# A nanobody at the surface of a cupin domain

The starting design is a nanobody that lays its CDR3 loop along strands and loops of the target, a cupin type-2 domain-containing protein from Hyphomicrobiales. CDR1 and CDR2 flank this patch.

Target sequence: MMPQKDVQISVSTYDIPAGAKLPEHKHPHPRYGYMQSGTLRVTNLDVNKTETYSAGSFILEAVDQWHKAENIGSEPVKLLVIDVKPKGAVATVLKAD

Starting nanobody: EVQLVESGGGLVQPGGSLRLSCTTSTSLSNIKIIGWYRQAPGKQRELVASISKSGRKKYADSMKGRFTISRDNARNTVFLEMNNLTTEDTAVYYCNADVFIREPIVQEYWGQGTQVTVSS

The two are predicted to dock like this:
């Protein structure tokens, strides 16, 4: 049984190779991104909005909304990710196939 | 790097059958979706069949129940059974997979293709 009242801040890095994709997923808890390199296209499917991010940009992801992403550049996307969630909670939910 | 290796192509007479195999260098548990595309001369590449990690199968309408996709998880292999072949099935058949490199991130891989020729 996970403690429901403990909130943790986790910092991680993602490396998204050129041409790699993040299929439809969502984050039930707040997630913040910082683009260290590369070019990432993010589509929020719940509001049908597409944005492109480059190095130095922050990504403020909407909580619990379906979105997808793609590295549309020729270089790896290096992405710093900050999750704020209860200890043991899931950060990412993939859409069922 | 993930490798997809097709085999089983060849020359067959109309009405015949072939079984294509695609062996992957990674566990099928790491694959979001894997399947077969084909490209005939002068035509665009088209989906033939796919199978998802959960086992959900999808077929192009033009296959009309003649083709069956299946997998052997223990051998990291996906099969395409092709029956009642016609000359219109002549094409290069490609294995294609979206492979998780770090969930939810996927990367697409293609095999080199295997030629299927249906001819008298």
């Amino acid at each position: 049984m996970m403690p429901q009242k403990d909130v943790q801040i986790s910092v991680s890095t993602y490396d998204i190779p050129a041409g790699a994709k993040l299929p439809e997923h969502k984050h039930p808890h707040p997630r913040y991104g910082y683009m260290q390199s590369g070019t990432l296209r993010v589509t929020n499917l719940d509001v049908n909005k597409t944005e492109t991010y480059s190095a130095g940009s922050f990504i403020l992801e909407a909580v619990d909304q379906w979105h997808k992403a793609e590295n549309i550049g020729s270089e790896p996307v290096k992405l710093l990710v900050i999750d704020v969630k209860p200890k043991g909670a899931v950060a990412t939910v993939l859409k069922a196939d | 790097e993930v490798q997809l290796v097709e085999s089983g192509g060849g020359l067959v007479q109309p009405g015949g059958s072939l079984r294509l195999s695609c062996t992957t260098s990674t566990s099928l548990s790491n694959i979001k979706i894997i399947g077969w595309y084909r490209q005939a001369p002068g035509k665009q590449r088209e989906l033939v069949a796919s199978i998802s990690k959960s086992g959900r199968k999808k077929y192009a309408d033009s296959m009309k129940g003649r083709f069956t996709i299946s997998r052997d998880n223990a051998r990291n292999t996906v099969f395409l059974e092709m029956n009642n072949l016609t000359t219109e099935d002549t094409a290069v058949y490609y294995c294609n997979a979206d492979v998780f490199i770090r969930e939810p991130i996927v990367q697409e891989y293609w095999g080199q293709g295997t030629q299927v020729t249906v001819s008298s």

Numbering is sequential along each chain, with no antibody scheme applied. All structures and effects on binding are computed estimates that have not been tested experimentally.

In CDR3, Phe100 through Val106 cover a largely nonpolar target surface that includes Tyr14, Pro17, Leu22 and Leu94. CDR1's Lys32 rests on target Pro23, while CDR2's Ser52 and Ser54 hydrogen-bond to Asp97, the target's last residue. Each step modifies the incumbent, the best design so far.

## CDR2 and the flanks of CDR3

Step 1 tries p.Ser52Asp, and predicted affinity falls sharply. The serine hydrogen-bonds to target Asp97, whereas the variant has no reliable docked position. Repulsion between neighboring carboxylates is a likely cause.

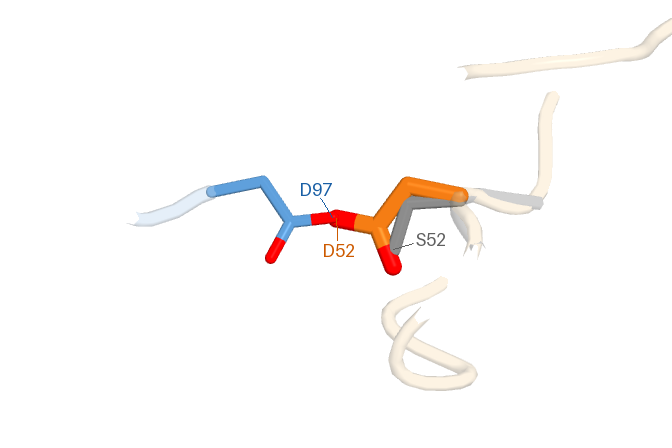
The p.Ser52Asp variant overlaid on the earlier pose near target Asp97, with the old side chain gray, the new one orange and target residues blue. Throughout, dashed lines are the polar contacts of just the one model drawn; the description keeps to bonds found in a majority of the models.

Step 2, p.Ile101Tyr + p.Ile105Ser, gives a far poorer predicted binder. Ile101 lies against target Pro17, and Ile105 against target Tyr14, Ile16 and Leu22. With the swaps, the model finds no convincing complex, perhaps because hydroxyl groups suit these oily surfaces badly.

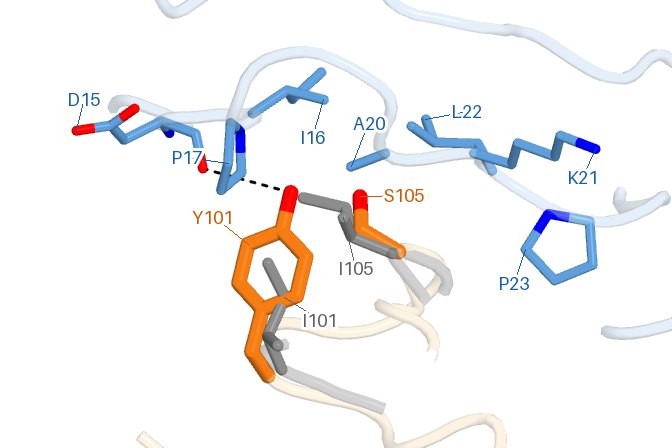
The p.Ile101Tyr + p.Ile105Ser swaps near target Ile16, Pro17 and Leu22.

With p.Arg56Asn + p.Gln107Gly in step 3, predicted affinity drops steeply. Arg56 only grazes target Asp97, and Gln107 only brushes target Pro17 and Ala18. Such light contacts do not explain why the docking becomes uncertain.

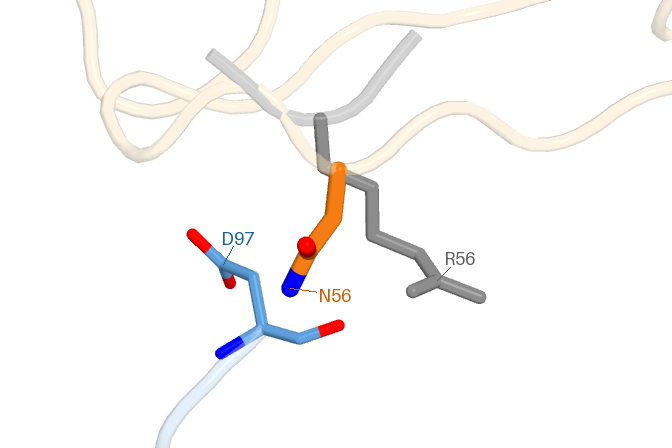
The p.Arg56Asn swap beside target Asp97.

Step 4 brings p.Arg56Tyr + p.Ile105Phe and a much poorer predicted binder. No dependable pose emerges. Removing a positive charge near target Asp97 may hurt, as may fitting a ring against target Tyr14 and Leu22.

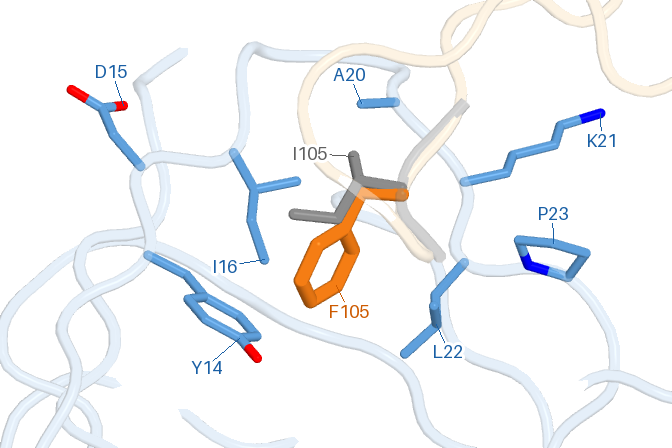
The p.Ile105Phe swap among target Tyr14, Ile16 and Leu22.

## CDR3 along the target strand, and its neighbors

In step 5, p.Arg102Met + p.Gln107Ile lowers predicted affinity. Arg102 leans on target Tyr14 and hydrogen-bonds to the backbone of target Thr13, a side-chain bond methionine cannot supply. The variant's placement is uncertain, and the Gln107 swap may share the blame.

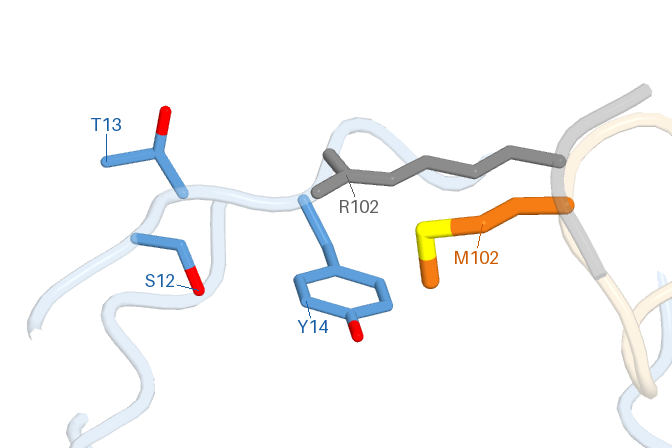
The p.Arg102Met swap overlaid on the earlier pose, near target Thr13 and Tyr14.

Step 6 tries p.Lys53His + p.Arg102Gln, and predicted affinity rises, making this the incumbent. Histidine, like lysine, just skims target Asp97. Gln102 trades arginine's hydrogen bond and packing for faint contact with target Thr13, Tyr14 and Asp15, and binder Pro104 leaves target Leu94. The contacts offer no explanation for the gain.

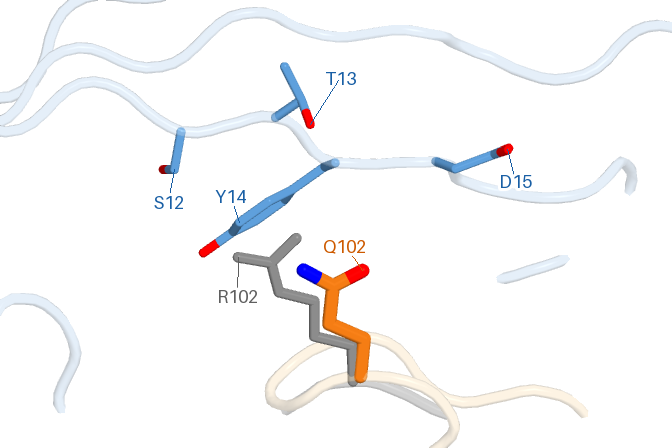
The p.Arg102Gln swap beside target Thr13, Tyr14 and Asp15.

Step 7, the reversion p.His53Lys, leaves predicted affinity about level. Either residue makes only glancing contact with target Asp97, which points to Gln102 as the source of the previous gain. The incumbent keeps His53.

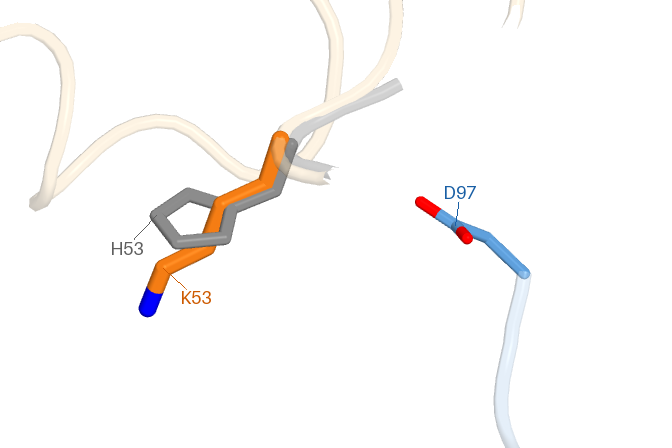
The p.His53Lys swap near target Asp97.

Step 8 makes p.Glu103Phe, a better predicted binder and the new incumbent. Glutamate sits against target Leu94, while phenylalanine covers Thr92 as well, and binder Gln102 gains a hydrogen bond to the target's Thr13 backbone. An uncharged ring plausibly suits this leucine's surroundings better than a carboxylate, which prefers water.

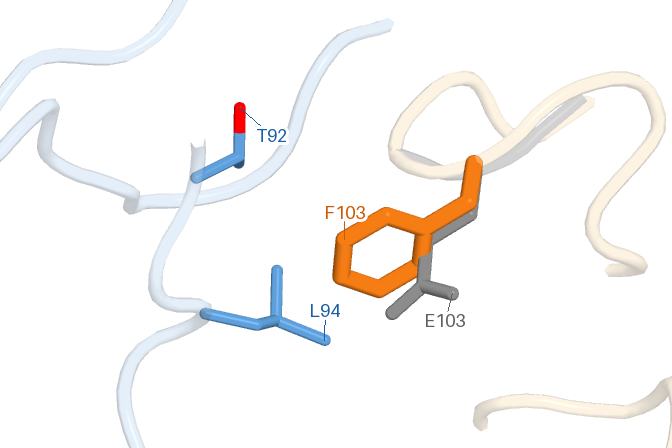
The p.Glu103Phe swap against target Thr92 and Leu94.

## The middle of CDR3 and the supporting loops

For p.Gln102Ser + p.Pro104Gly in step 9, predicted affinity falls a long way, and no trustworthy pose remains. Serine may be too short to reach the target's Thr13 backbone. Glycine removes the ring that nestles against target Leu22, His25 and Thr92, and probably loosens the loop.

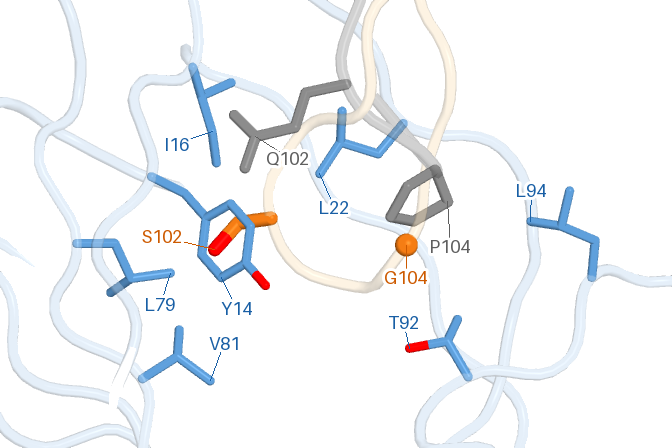
The p.Gln102Ser + p.Pro104Gly swaps near target Tyr14, Leu22 and Thr92.

Step 10, p.Ser52Arg + p.Pro104Phe, yields a much poorer predicted binder. Arg52 replaces serine's hydrogen bond with a salt bridge to target Asp97, and Phe104 extends proline's contacts to target Tyr14 and Leu94. However, binder Arg56, Gln102 and Phe103 lose packing on target Asp97, Tyr14 and Thr92, respectively. The larger side chains may be displacing their neighbors.

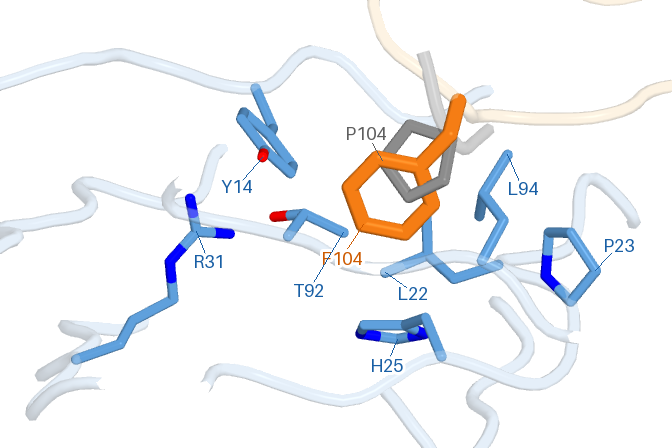
The p.Pro104Phe swap among target Tyr14, Leu22, His25, Thr92 and Leu94.

Step 11 introduces p.Lys32Tyr + p.Ile105Ala. Predicted affinity rises, and the pair is carried forward. Tyr32 keeps lysine's contact with target Pro23 and adds Leu94, while Ala105 retains only target Leu22. Binder Asp98 gains a salt bridge to target Lys21, Gln102 bonds to the target's Asp15 backbone, and the Phe103 backbone bonds to target Tyr14. A smaller residue may let the loop settle closer, though neither swap can be credited alone.

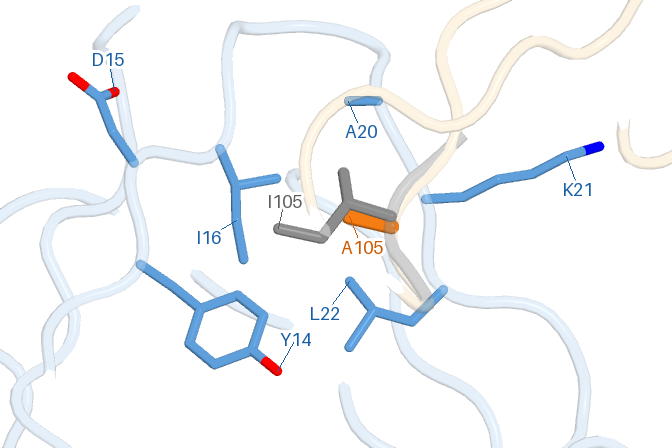
The p.Ile105Ala swap near target Tyr14, Ile16 and Leu22.

In step 12, p.Pro104Asn sends predicted affinity sharply down. Asparagine hydrogen-bonds to target His25 and reaches Leu94, but gives up proline's packing on Tyr14 and Leu22. The bridge to target Lys21 disappears, along with hydrogen bonds to target Thr13 and Tyr14. Proline's rigid ring seems to hold the surrounding loop in register.

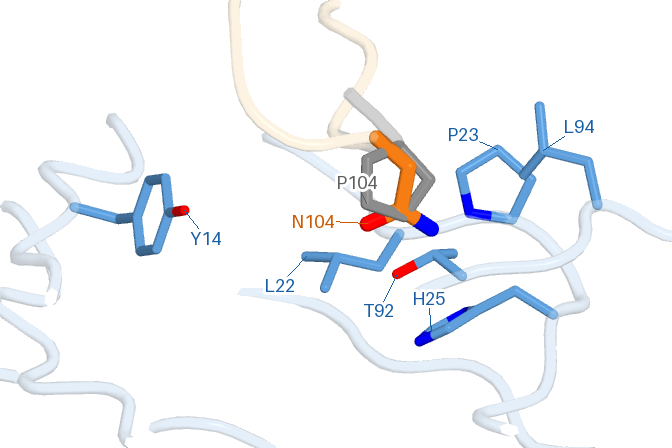
The p.Pro104Asn swap near target Tyr14, Leu22 and His25.

Step 13 tests p.Ser54Lys + p.Ala105Pro, a far poorer predicted binder. Pro105 regains target Tyr14 and Ile16, but Lys54 merely rests on target Asp97, where serine makes a hydrogen bond. Binder Ser52 and Gln102 also lose their bonds to target Asp97 and Asp15. New contacts with target Ala96 apparently fail to compensate.

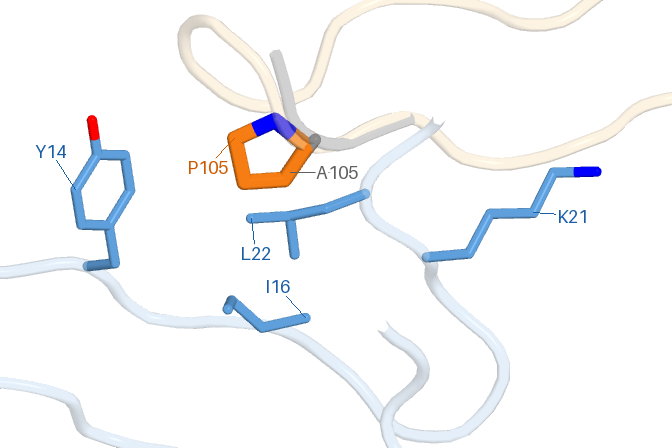
The p.Ala105Pro swap beside target Tyr14, Ile16 and Leu22.

## CDR1 and CDR3 around the target's Lys21 and Pro23

With step 14, p.Tyr32Ile + p.Asp98Leu, predicted affinity falls heavily and the nanobody cannot be placed reliably. Leucine cannot form Asp98's salt bridge to target Lys21. Isoleucine may also be too short to span target Pro23 and Leu94 as tyrosine does.

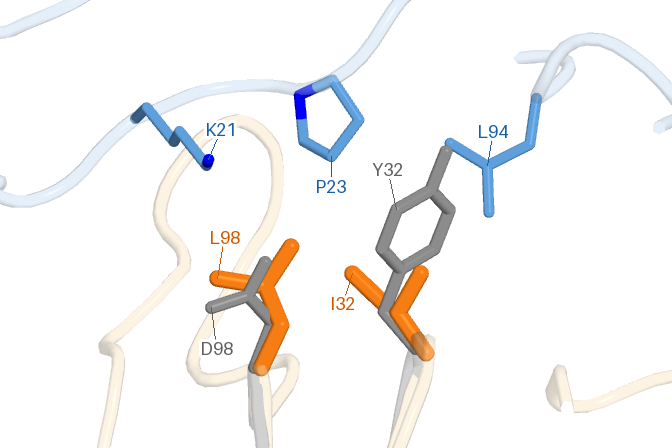
The p.Tyr32Ile + p.Asp98Leu variant overlaid on the earlier pose, near target Lys21, Pro23 and Leu94.

Step 15, p.Tyr32Leu + p.Val106Tyr, produces a much poorer predicted binder, again without a credible pose. Val106 pairs its backbone with that of target Lys21 and tucks against Lys21 and Pro23. A bulky ring could disturb that fit, although losing Tyr32 might suffice.

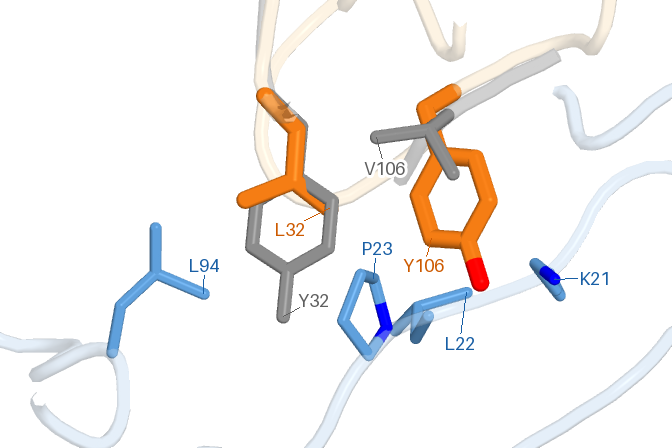
The p.Tyr32Leu + p.Val106Tyr variant overlaid on the earlier pose, near target Lys21, Pro23 and Leu94.

In step 16, p.Tyr32Glu + p.His53Phe cuts predicted affinity greatly. Glu32 keeps target Pro23 but loses Leu94. Phe53 spreads from target Leu94, which His53 now touches, onto Lys95 and Ala96, while binder Ser54 loses its bond to target Asp97. That loss and an acid beside a nonpolar patch could both contribute.

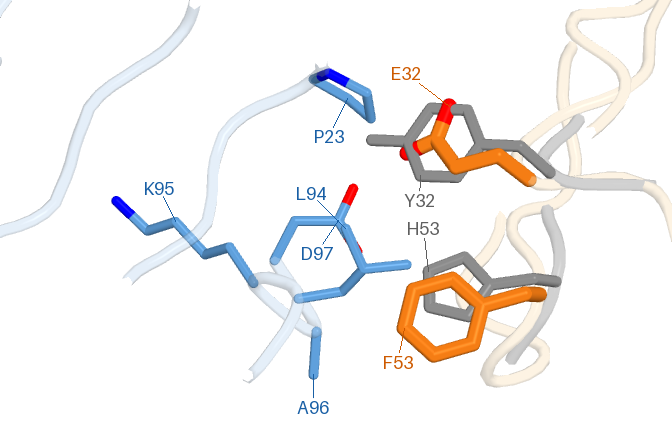
The p.Tyr32Glu + p.His53Phe swaps near target Pro23, Leu94, Lys95 and Ala96.

Step 17 makes p.Tyr32Phe alone, and predicted affinity plunges. Removing just the hydroxyl leaves no well-defined complex. The incumbent's tyrosine lies on target Pro23 and Leu94 without hydrogen-bonding to the target, so its contacts do not account for this sensitivity.

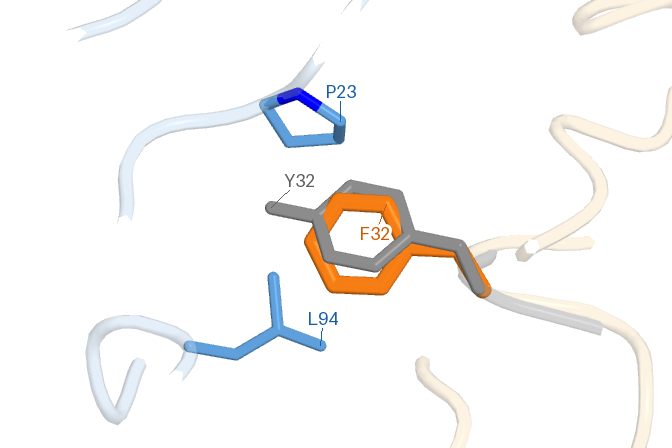
The p.Tyr32Phe variant overlaid on the earlier pose, near target Pro23 and Leu94.

Step 18 tries p.Gln102Met + p.Val106Leu, giving a far poorer predicted binder. Met102 touches target Tyr14 and Asp15 but lacks glutamine's bonds to the target backbone. Leu106 preserves the backbone pairing with target Lys21 yet stops packing against it, and binder Asp98 loses its salt bridge. Nonpolar contact seems a poor substitute for these polar links.

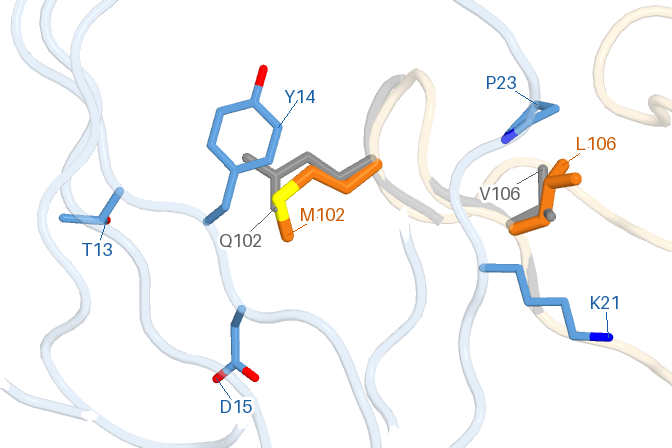
The p.Gln102Met + p.Val106Leu swaps near target Thr13, Tyr14, Asp15, Lys21 and Pro23.

In step 19, p.Ile101Phe + p.Pro104Phe lowers predicted affinity drastically, leaving the docking unresolved. The new rings may crowd target Pro17, where Ile101 sits, and the hollow that target Tyr14, Leu22, His25 and Thr92 form around Pro104.

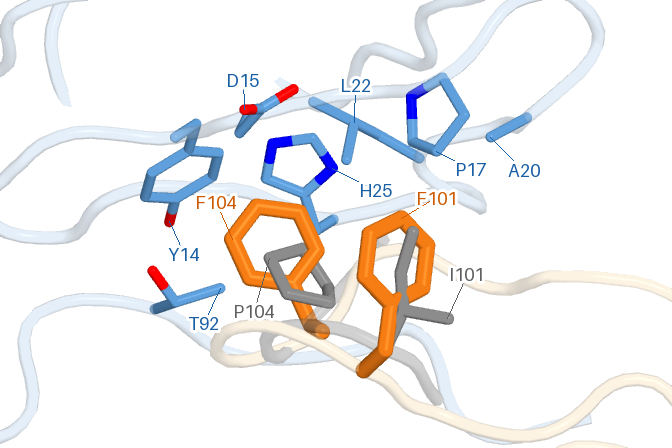
The p.Ile101Phe + p.Pro104Phe swaps near target Tyr14, Pro17, Leu22 and His25.

## The whole interface

The best design is the incumbent from step 11, carrying p.Lys32Tyr + p.Lys53His + p.Arg102Gln + p.Glu103Phe + p.Ile105Ala. It is a far better predicted binder than the start, with a confidently modeled interface.

Final nanobody: EVQLVESGGGLVQPGGSLRLSCTTSTSLSNIYIIGWYRQAPGKQRELVASISHSGRKKYADSMKGRFTISRDNARNTVFLEMNNLTTEDTAVYYCNADVFIQFPAVQEYWGQGTQVTVSS

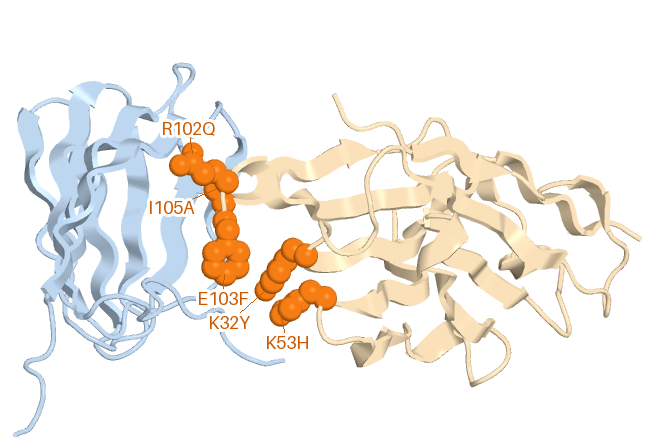
The final complex, with the target pale blue, the nanobody pale orange and side chains that differ from the start as orange spheres.

The predictions favor a CDR3 that fits closely along the target's strands. Its best-supported features are a neutral, polar Gln102 facing the target's Thr13 and Asp15 backbone, an aromatic Phe103 over target Thr92 and Leu94, and a rigid Pro104 beside target Leu22 and His25. Nonpolar Phe100, Ile101 and Val106 accompany them, with Asp98 opposite target Lys21, although these were never varied alone.

Beyond that core, the predictions favor tyrosine at binder position 32, paired with a small Ala105. Target Asp97 appears to suit short hydrogen-bonding serines at binder positions 52 and 54, with Arg56 nearby. Position 53 accepted histidine or lysine when the two were compared.

The changes to avoid are an acid at binder position 52, replacement of Tyr32 or Pro104 and, on the less certain evidence of paired swaps, extra bulk at 101, 105 or 106. In these models, a new local contact is seldom worth losing the hydrogen bonds and packing around it.